Interviewer: How does a binder cover a helical surface where small alanines and larger hydrophobic side chains lie among charged and polar groups? That is the problem posed by this site on an ead/Ea22-like family protein from the Enterobacter cloacae complex.

The target is: MSNIDKRALREAAAKHGDDDILALLDELEAAEKRISEQKEVMRQAASDISYAIFNLTGSDLSRLQPGVVETTDPTDTALIAERNLRAAAAGNGE

The starting minibinder is: SSEIEELLRAIEEVLDVAENPPAPKRELLRAIADLLRAIAGLLRLINNPEADEDEIDRAVEAIRRASRRLMSLVARYRASGGSWRRRRRRQ

In silico complex, binder last:
């Protein structure tokens, strides 16, 4: 449900005094805020990992060959985990 | 989901390799693995409809704590130039 649709529903519910709908919209917005905060925490952690790897090796995600999902190199393993974490934080991993 | 499984697999591989890294880098790699484990904990909770907010709050704090430790170790590594031996007393 888009922000425009939520605003329109909230306005209609408020006009008609539909307290049950208003309460559900409050719960939805609280849940969306929690999801956004969780994503931000994960993005910051990925940045910290990237910084640590760069200080350790001088390398970053650009070193990782496209499509690599397994390796014996611990730096590559950490880079694969960073890539997967960034995907999860963006929500395209579902 | 496959992303959570891939993250957990990556954490296990880092931990397996961290048993034998060169000594000056071992603590950094272990701190990275600990942070990844904390993140996997949060990911399991957000996919569990029965997880409560106190569990999620503790998982977020665990990530923040692991991140602070990692950054502290990076700062020490940068300051030492890899010379953990600088602090040993000459006798």
């Amino acid at each position: 449900m888009s922000n425009i649709d939520k605003r329109a529903l909230r306005e209609a519910a408020a006009k008609h005094g539909d307290d049950d709908i208003l309460a559900l919209l409050d719960e939805l917005e609280a849940a969306e805020k929690r999801i956004s905060e969780q994503k931000e925490v994960m993005r910051q952690a990925a940045s910290d990992i990237s910084y640590a790897i760069f200080n350790l090796t001088g390398s970053d995600l650009s070193r990782l060959q496209p499509g690599v999902v397994e390796t014996t190199d611990p730096t590559d393993t950490a880079l694969i985990a960073e890539r997967n974490l960034r995907a999860a934080a963006a929500g395209n991993g579902e | 989901s496959s992303e959570i499984e891939e993250l957990l697999r990556a954490i296990e591989e880092v931990l397996d390799v961290a048993e034998n890294p060169p000594a000056p880098k071992r603590e950094l790699l272990r701190a990275i693995a600990d942070l990844l484990r904390a993140i996997a904990g949060l990911l399991r909770l957000i996919n569990n409809p029965e997880a409560d907010e106190d569990e999620i709050d503790r998982a977020v704090e665990a990530i923040r704590r692991a991140s602070r430790r990692l950054m502290s170790l990076v700062a020490r590594y940068r300051a030492s130039g890899g010379s953990w031996r600088r602090r040993r007393r000459r006798q």

Designer: It needs to bury the greasy parts while leaving the polar groups a partner or access to water. Every verdict on binding here, like every structure, is computed rather than measured.

Interviewer: Each candidate builds on the incumbent, the best design so far, and is compared with it. What happens with I63L and R64W?

Designer: The candidate is expected to be a weaker binder, so the starting design stays. In the binder's third helix, I63 rests against target V41, which R64 only grazes. The altered binder cannot be placed reliably, so contacts offer no explanation, and neither replacement can be singled out.

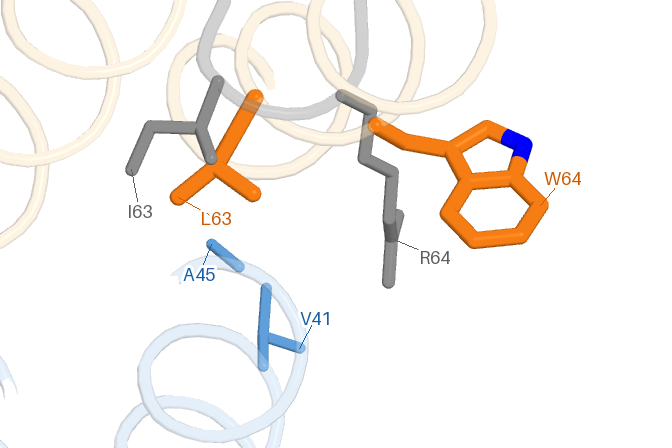
I63L and R64W near target V41 and A45, with old side chains gray, new ones orange and target residues blue. Dashes in these pictures mark polar contacts in a single prediction; some don't hold up in repeat predictions, and the text doesn't count them.

Interviewer: What about L29F, in the second helix?

Designer: A stronger binder is expected, and it becomes the incumbent. Leucine touches target L56 and P74, whereas phenylalanine keeps only L56. Elsewhere, binder L7 and L36 gain target L85 and binder V17 gains target T77, though some packing on target D48 and I49 is lost. The ring may help by shifting how the helices sit.

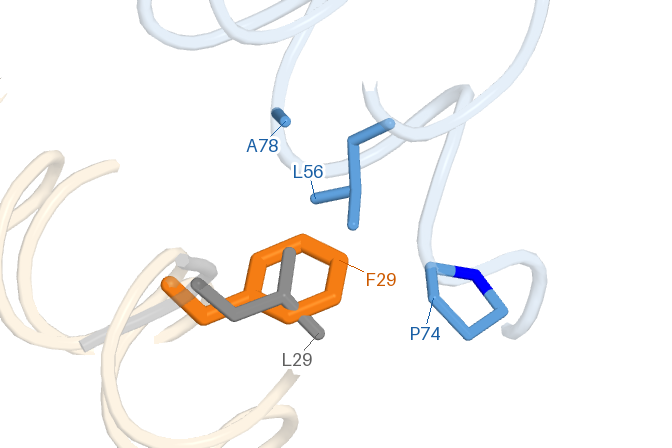
L29F with target L56, P74 and A78.

Interviewer: And V17F, in the first helix?

Designer: That is expected to be a weaker binder. Valine lies against both P74 and T77 of the target, but phenylalanine retains only P74. A compact, branched side chain seems to fit this spot better.

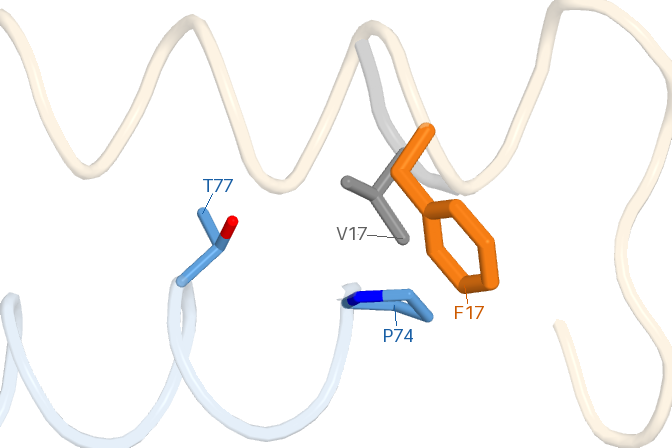
V17F beside target P74 and T77.

Interviewer: How does I39Y fare?

Designer: The prediction is a far weaker binder. From the second helix, I39 meets a nonpolar patch formed by target M42, A45 and L85. With tyrosine, no dependable arrangement emerges. Plausibly the patch has neither room for the ring nor a partner for its hydroxyl.

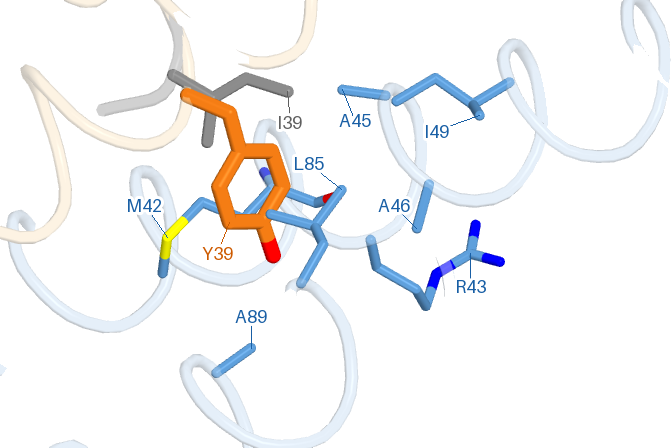
I39Y among target M42, A45, I49 and L85.

Interviewer: Suppose L7R comes together with E53F.

Designer: Expect a far weaker binder. Binder L7, in the first helix, lies against target N84 and L85, while binder E53, in the third, forms a salt bridge with target R34. The new placement is uncertain. Putting a charge at a packing position could hurt, as could removing one from an ion pair.

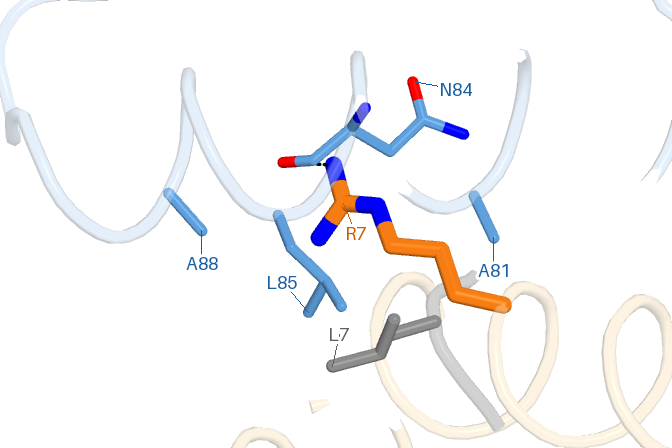
L7R near target A81, N84, L85 and A88.

Interviewer: What do I56Q and Y77W do?

Designer: Together they are expected to make a stronger binder, and both carry forward. At one end of the third helix, isoleucine scarcely reaches target Q38, while glutamine hydrogen bonds to target R34, a sensible match for polar surroundings. At the other, tryptophan covers target L56 as tyrosine does, with a broader ring. Binder K25 also gains a hydrogen bond to that leucine's backbone. The credit cannot be divided.

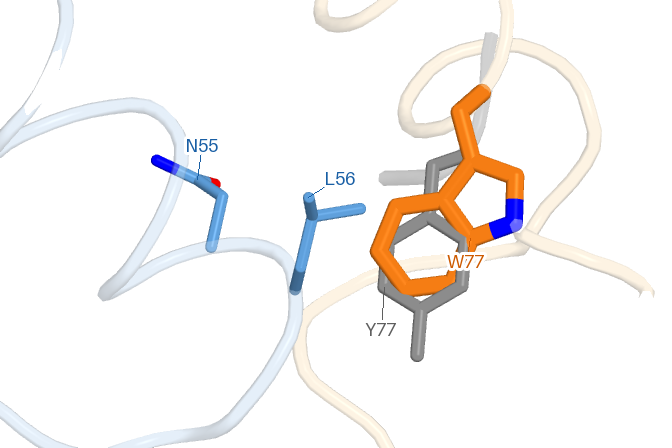
Y77W beside target N55 and L56.

Interviewer: How about Q56E with M71H?

Designer: This candidate is expected to be a much weaker binder. Glutamate turns the hydrogen bond with target R34 into a salt bridge and bonds to target Q38. Histidine, also in the third helix, keeps methionine's packing against target D48 and Y51 and adds a hydrogen bond to D48. However, packing on target M42, L85 and A88 is lost elsewhere. Perhaps the polar gains cannot repay those losses and the cost of shedding water.

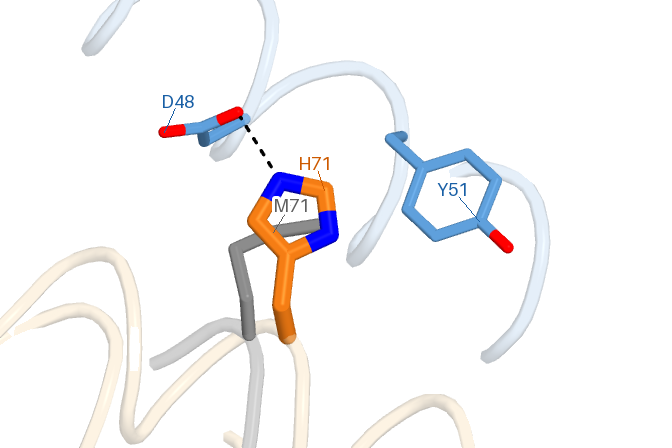
M71H with target D48 and Y51.

Interviewer: What follows from A10Q?

Designer: A weaker binder is predicted. This first-helix alanine sits against target A81, whereas glutamine merely brushes target T77, I80, A81 and N84. Facing alanines let helices approach closely, which a longer side chain probably hinders.

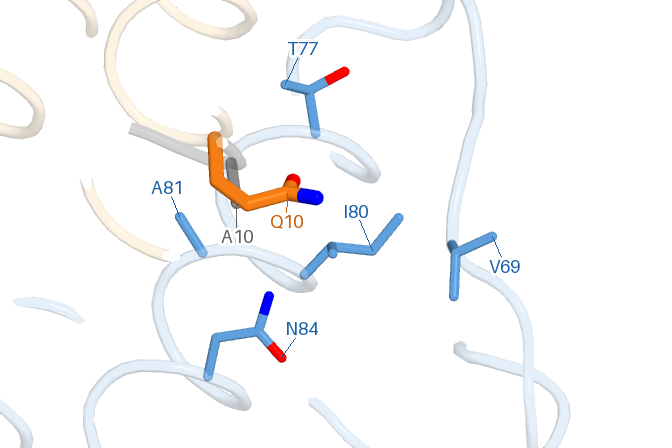
A10Q near target T77, I80, A81 and N84.

Interviewer: And V17W paired with R78N?

Designer: The pair is expected to give a far weaker binder. Tryptophan keeps target P74 and T77 and extends to T72 and D73. In the third helix, asparagine preserves arginine's hydrogen bond to target N55. Yet binder L7 leaves target N84 and L85, and binder K25 loses its bond to the target backbone. The large ring may unseat the binder, though its effect is not isolated.

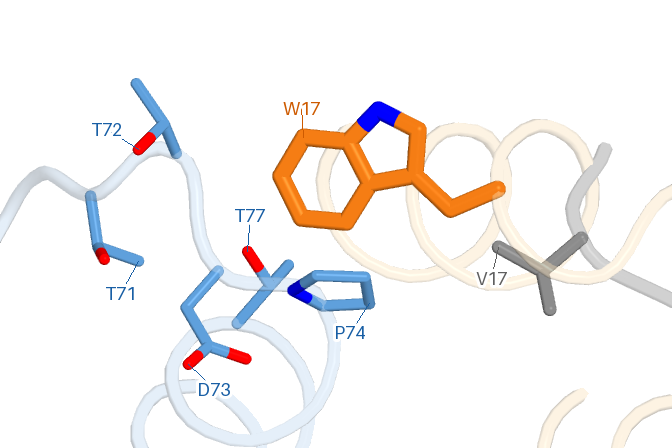
V17W with target T72, D73, P74 and T77, the old binder overlaid on the new pose.

Interviewer: What does L70I bring?

Designer: A much weaker binder, by prediction. Leucine in the third helix presses on target A52, while isoleucine only skims target D48, I49 and A52. Binder I32 loses A52 as well. The side chains are isomers, so shape is the likely cause: branching next to the backbone leaves less bulk at the tip.

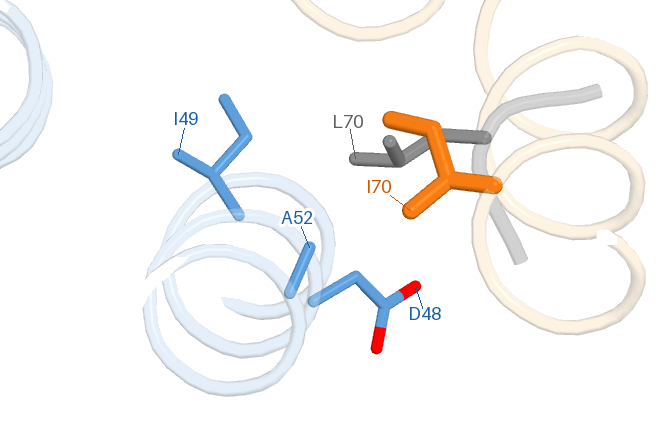
L70I facing target D48, I49 and A52.

Interviewer: What if F29L is combined with E53L?

Designer: It is expected to be a weaker binder. In this incumbent, F29 lies on target P74 and A78, and leucine contacts target L56 instead. Binder L53 still touches target R34 but cannot form glutamate's salt bridge. Either change could account for the decline.

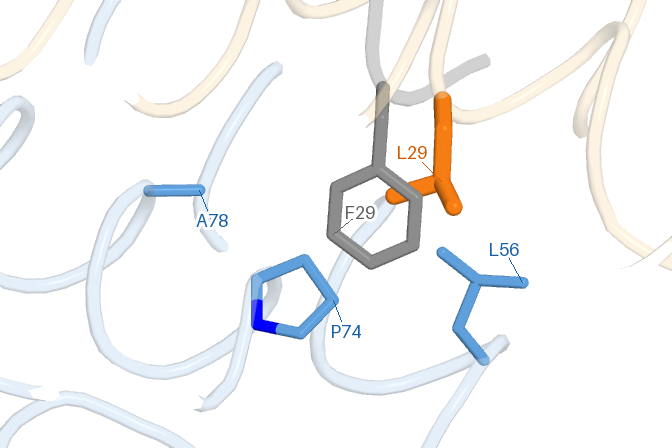
F29L with target L56, P74 and A78.

Interviewer: How does V17M compare?

Designer: Methionine is expected to make a weaker binder. It retains valine's contacts with target P74 and T77 and adds T72 and D73, while binder W84 loses target N55. The local contacts do not explain the decline, and touching more residues is evidently no guarantee of improvement.

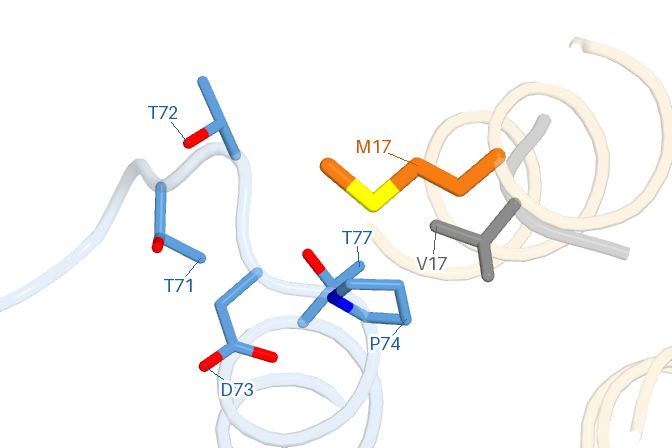
V17M beside target T72, D73, P74 and T77.

Interviewer: And I46T, late in the second helix?

Designer: The expectation is a weaker binder. Isoleucine leans on target Q38, which the shorter threonine hardly reaches, and binder L7 loses target N84. Even glutamine has carbon atoms to pack against, so reach may matter more here than matching polarity.

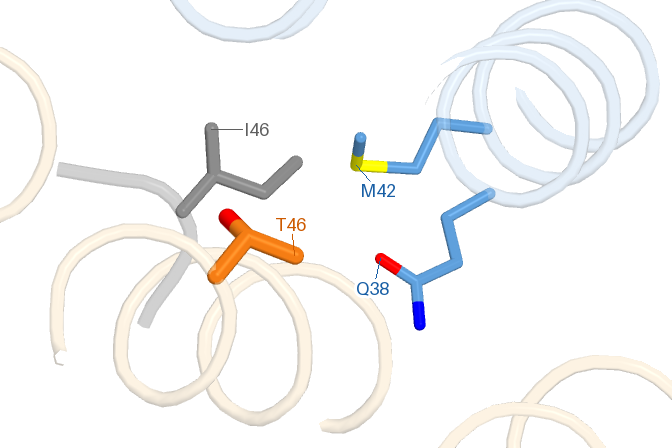
I46T near target Q38 and M42.

Interviewer: What comes of I4Q with A10F, both in the first helix?

Designer: They are predicted to yield a weaker binder. Position 4 makes only glancing contact with target A88 either way. Phenylalanine gives up alanine's contact with target A81 for target V69 and I80. That fits a preference for a small residue at 10, although I4Q may contribute.

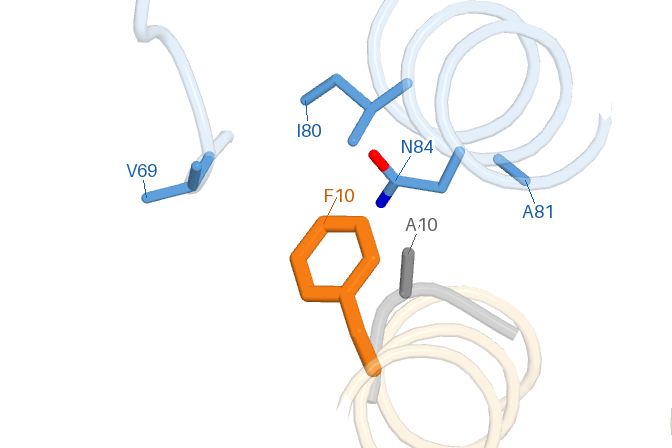
A10F among target V69, I80, A81 and N84.

Interviewer: What about K25R with L35I?

Designer: This is expected to be a far stronger binder, and it takes over as incumbent. In the loop before the second helix, arginine keeps lysine's hydrogen bond to the backbone of target L56, while its packing moves from L56 to T57. Within that helix, isoleucine keeps target I49 and releases A45. Binder P22 gains target P74, binder I32 regains target I49, and binder L70 regains target D48, though some other contacts go. The pair may seat the whole interface better; neither is tested alone.

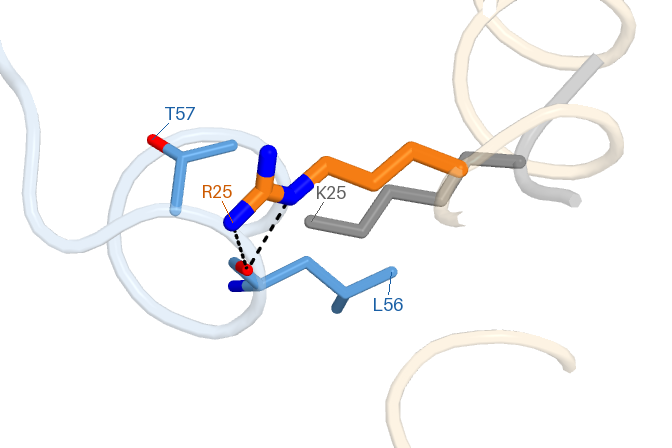
K25R beside target L56 and T57.

Interviewer: How do E3L and F29L fare together?

Designer: A far weaker binder is expected. Binder E3, early in the first helix, only brushes target A87, while F29 now rests on target P74 and T75. The candidate has no trustworthy placement. Losing the ring is a reasonable suspect, given L29F on its own, but E3L could share the blame.

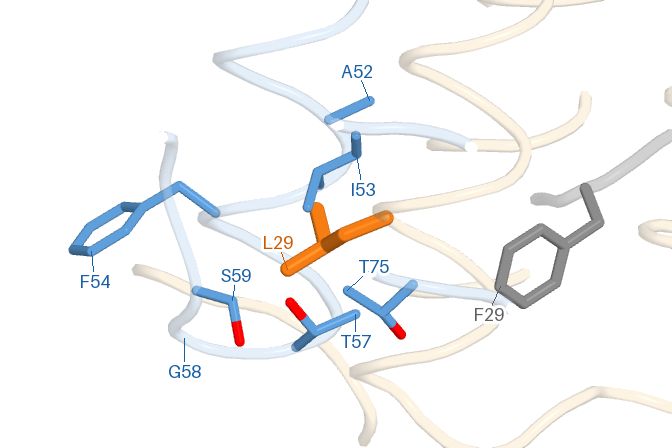
F29L near target I53, T57 and T75, the variant overlaid on the earlier design's pose.

Interviewer: What does L28I change?

Designer: It is expected to leave a weaker binder. Near the start of the second helix, leucine spans target A52 and L56, and isoleucine holds only L56. The first helix also loses contacts with target A81, N84 and L85. As at binder position 70, leucine's shape appears better for reaching target A52.

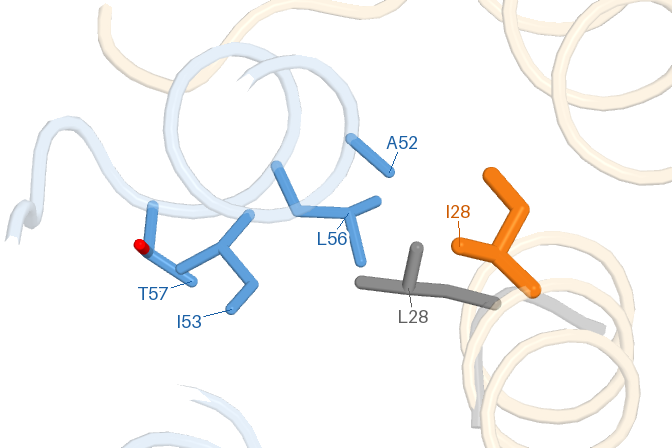
L28I with target A52, I53, L56 and T57.

Interviewer: And S67R, in the third helix?

Designer: That candidate is expected to be a much weaker binder. Serine hydrogen bonds to target D48. Arginine forms a salt bridge there, hydrogen bonds to target Q44 and lies against Q44 and A45. Those contacts do not explain the drop, though confining a long, charged side chain between helices may cost more than it returns.

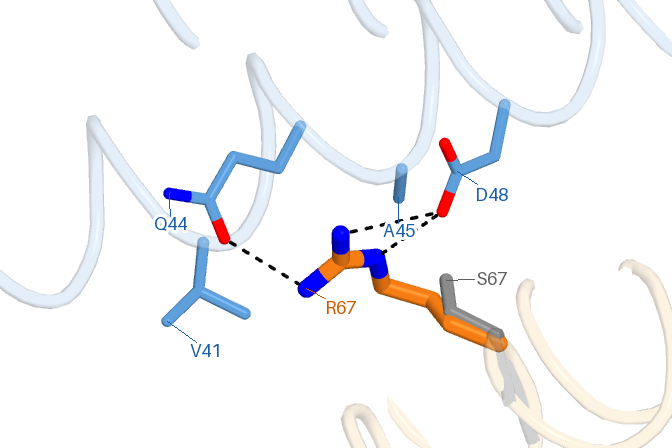
S67R near target V41, Q44, A45 and D48.

Interviewer: Which design comes out best overall?

Designer: The one carrying K25R, L29F, L35I, I56Q and Y77W. It is expected to be a far stronger binder than the start, and its interface is predicted with confidence.

Its sequence is: SSEIEELLRAIEEVLDVAENPPAPRRELFRAIADILRAIAGLLRLINNPEADEDEQDRAVEAIRRASRRLMSLVARWRASGGSWRRRRRRQ

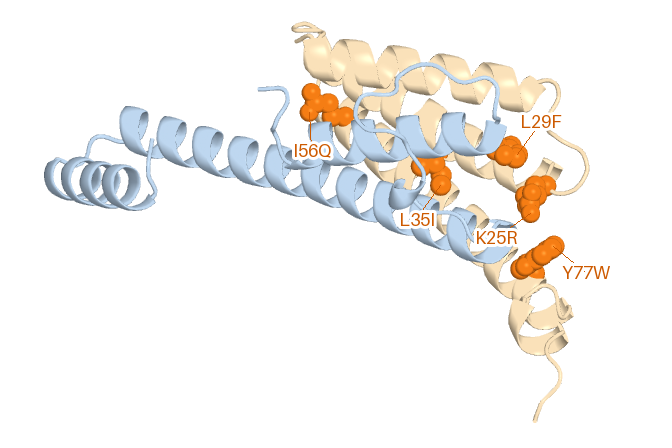
The whole final complex, with the target pale blue, the binder pale orange and side chains that differ from the start as orange spheres.

Interviewer: So what does this target want from a binder?

Designer: The predictions favor a closely fitted hydrophobic core. Binder L28, I32, I35, L36 and L70 cover the target stretch from I49 to L56, while binder L7 and I39 meet target L85. They favor leucine over isoleucine at 28 and 70, phenylalanine at 29, alanine at 10, valine at 17 and isoleucine at 46.

Around that core, the favored design has binder R25 and W77 at target L56, binder E53 paired with target R34, and binder Q56 now bonded to target Q38, although these choices, like I35, are tested only in pairs. Small, polar S67 suits target D48, and binder R78 bonds to target N55.

The predictions argue against extra bulk at binder positions 10, 17, 39 and 67, and against giving up existing packing for new polar contacts. Fit across the whole interface appears to matter more than what any single side chain can reach.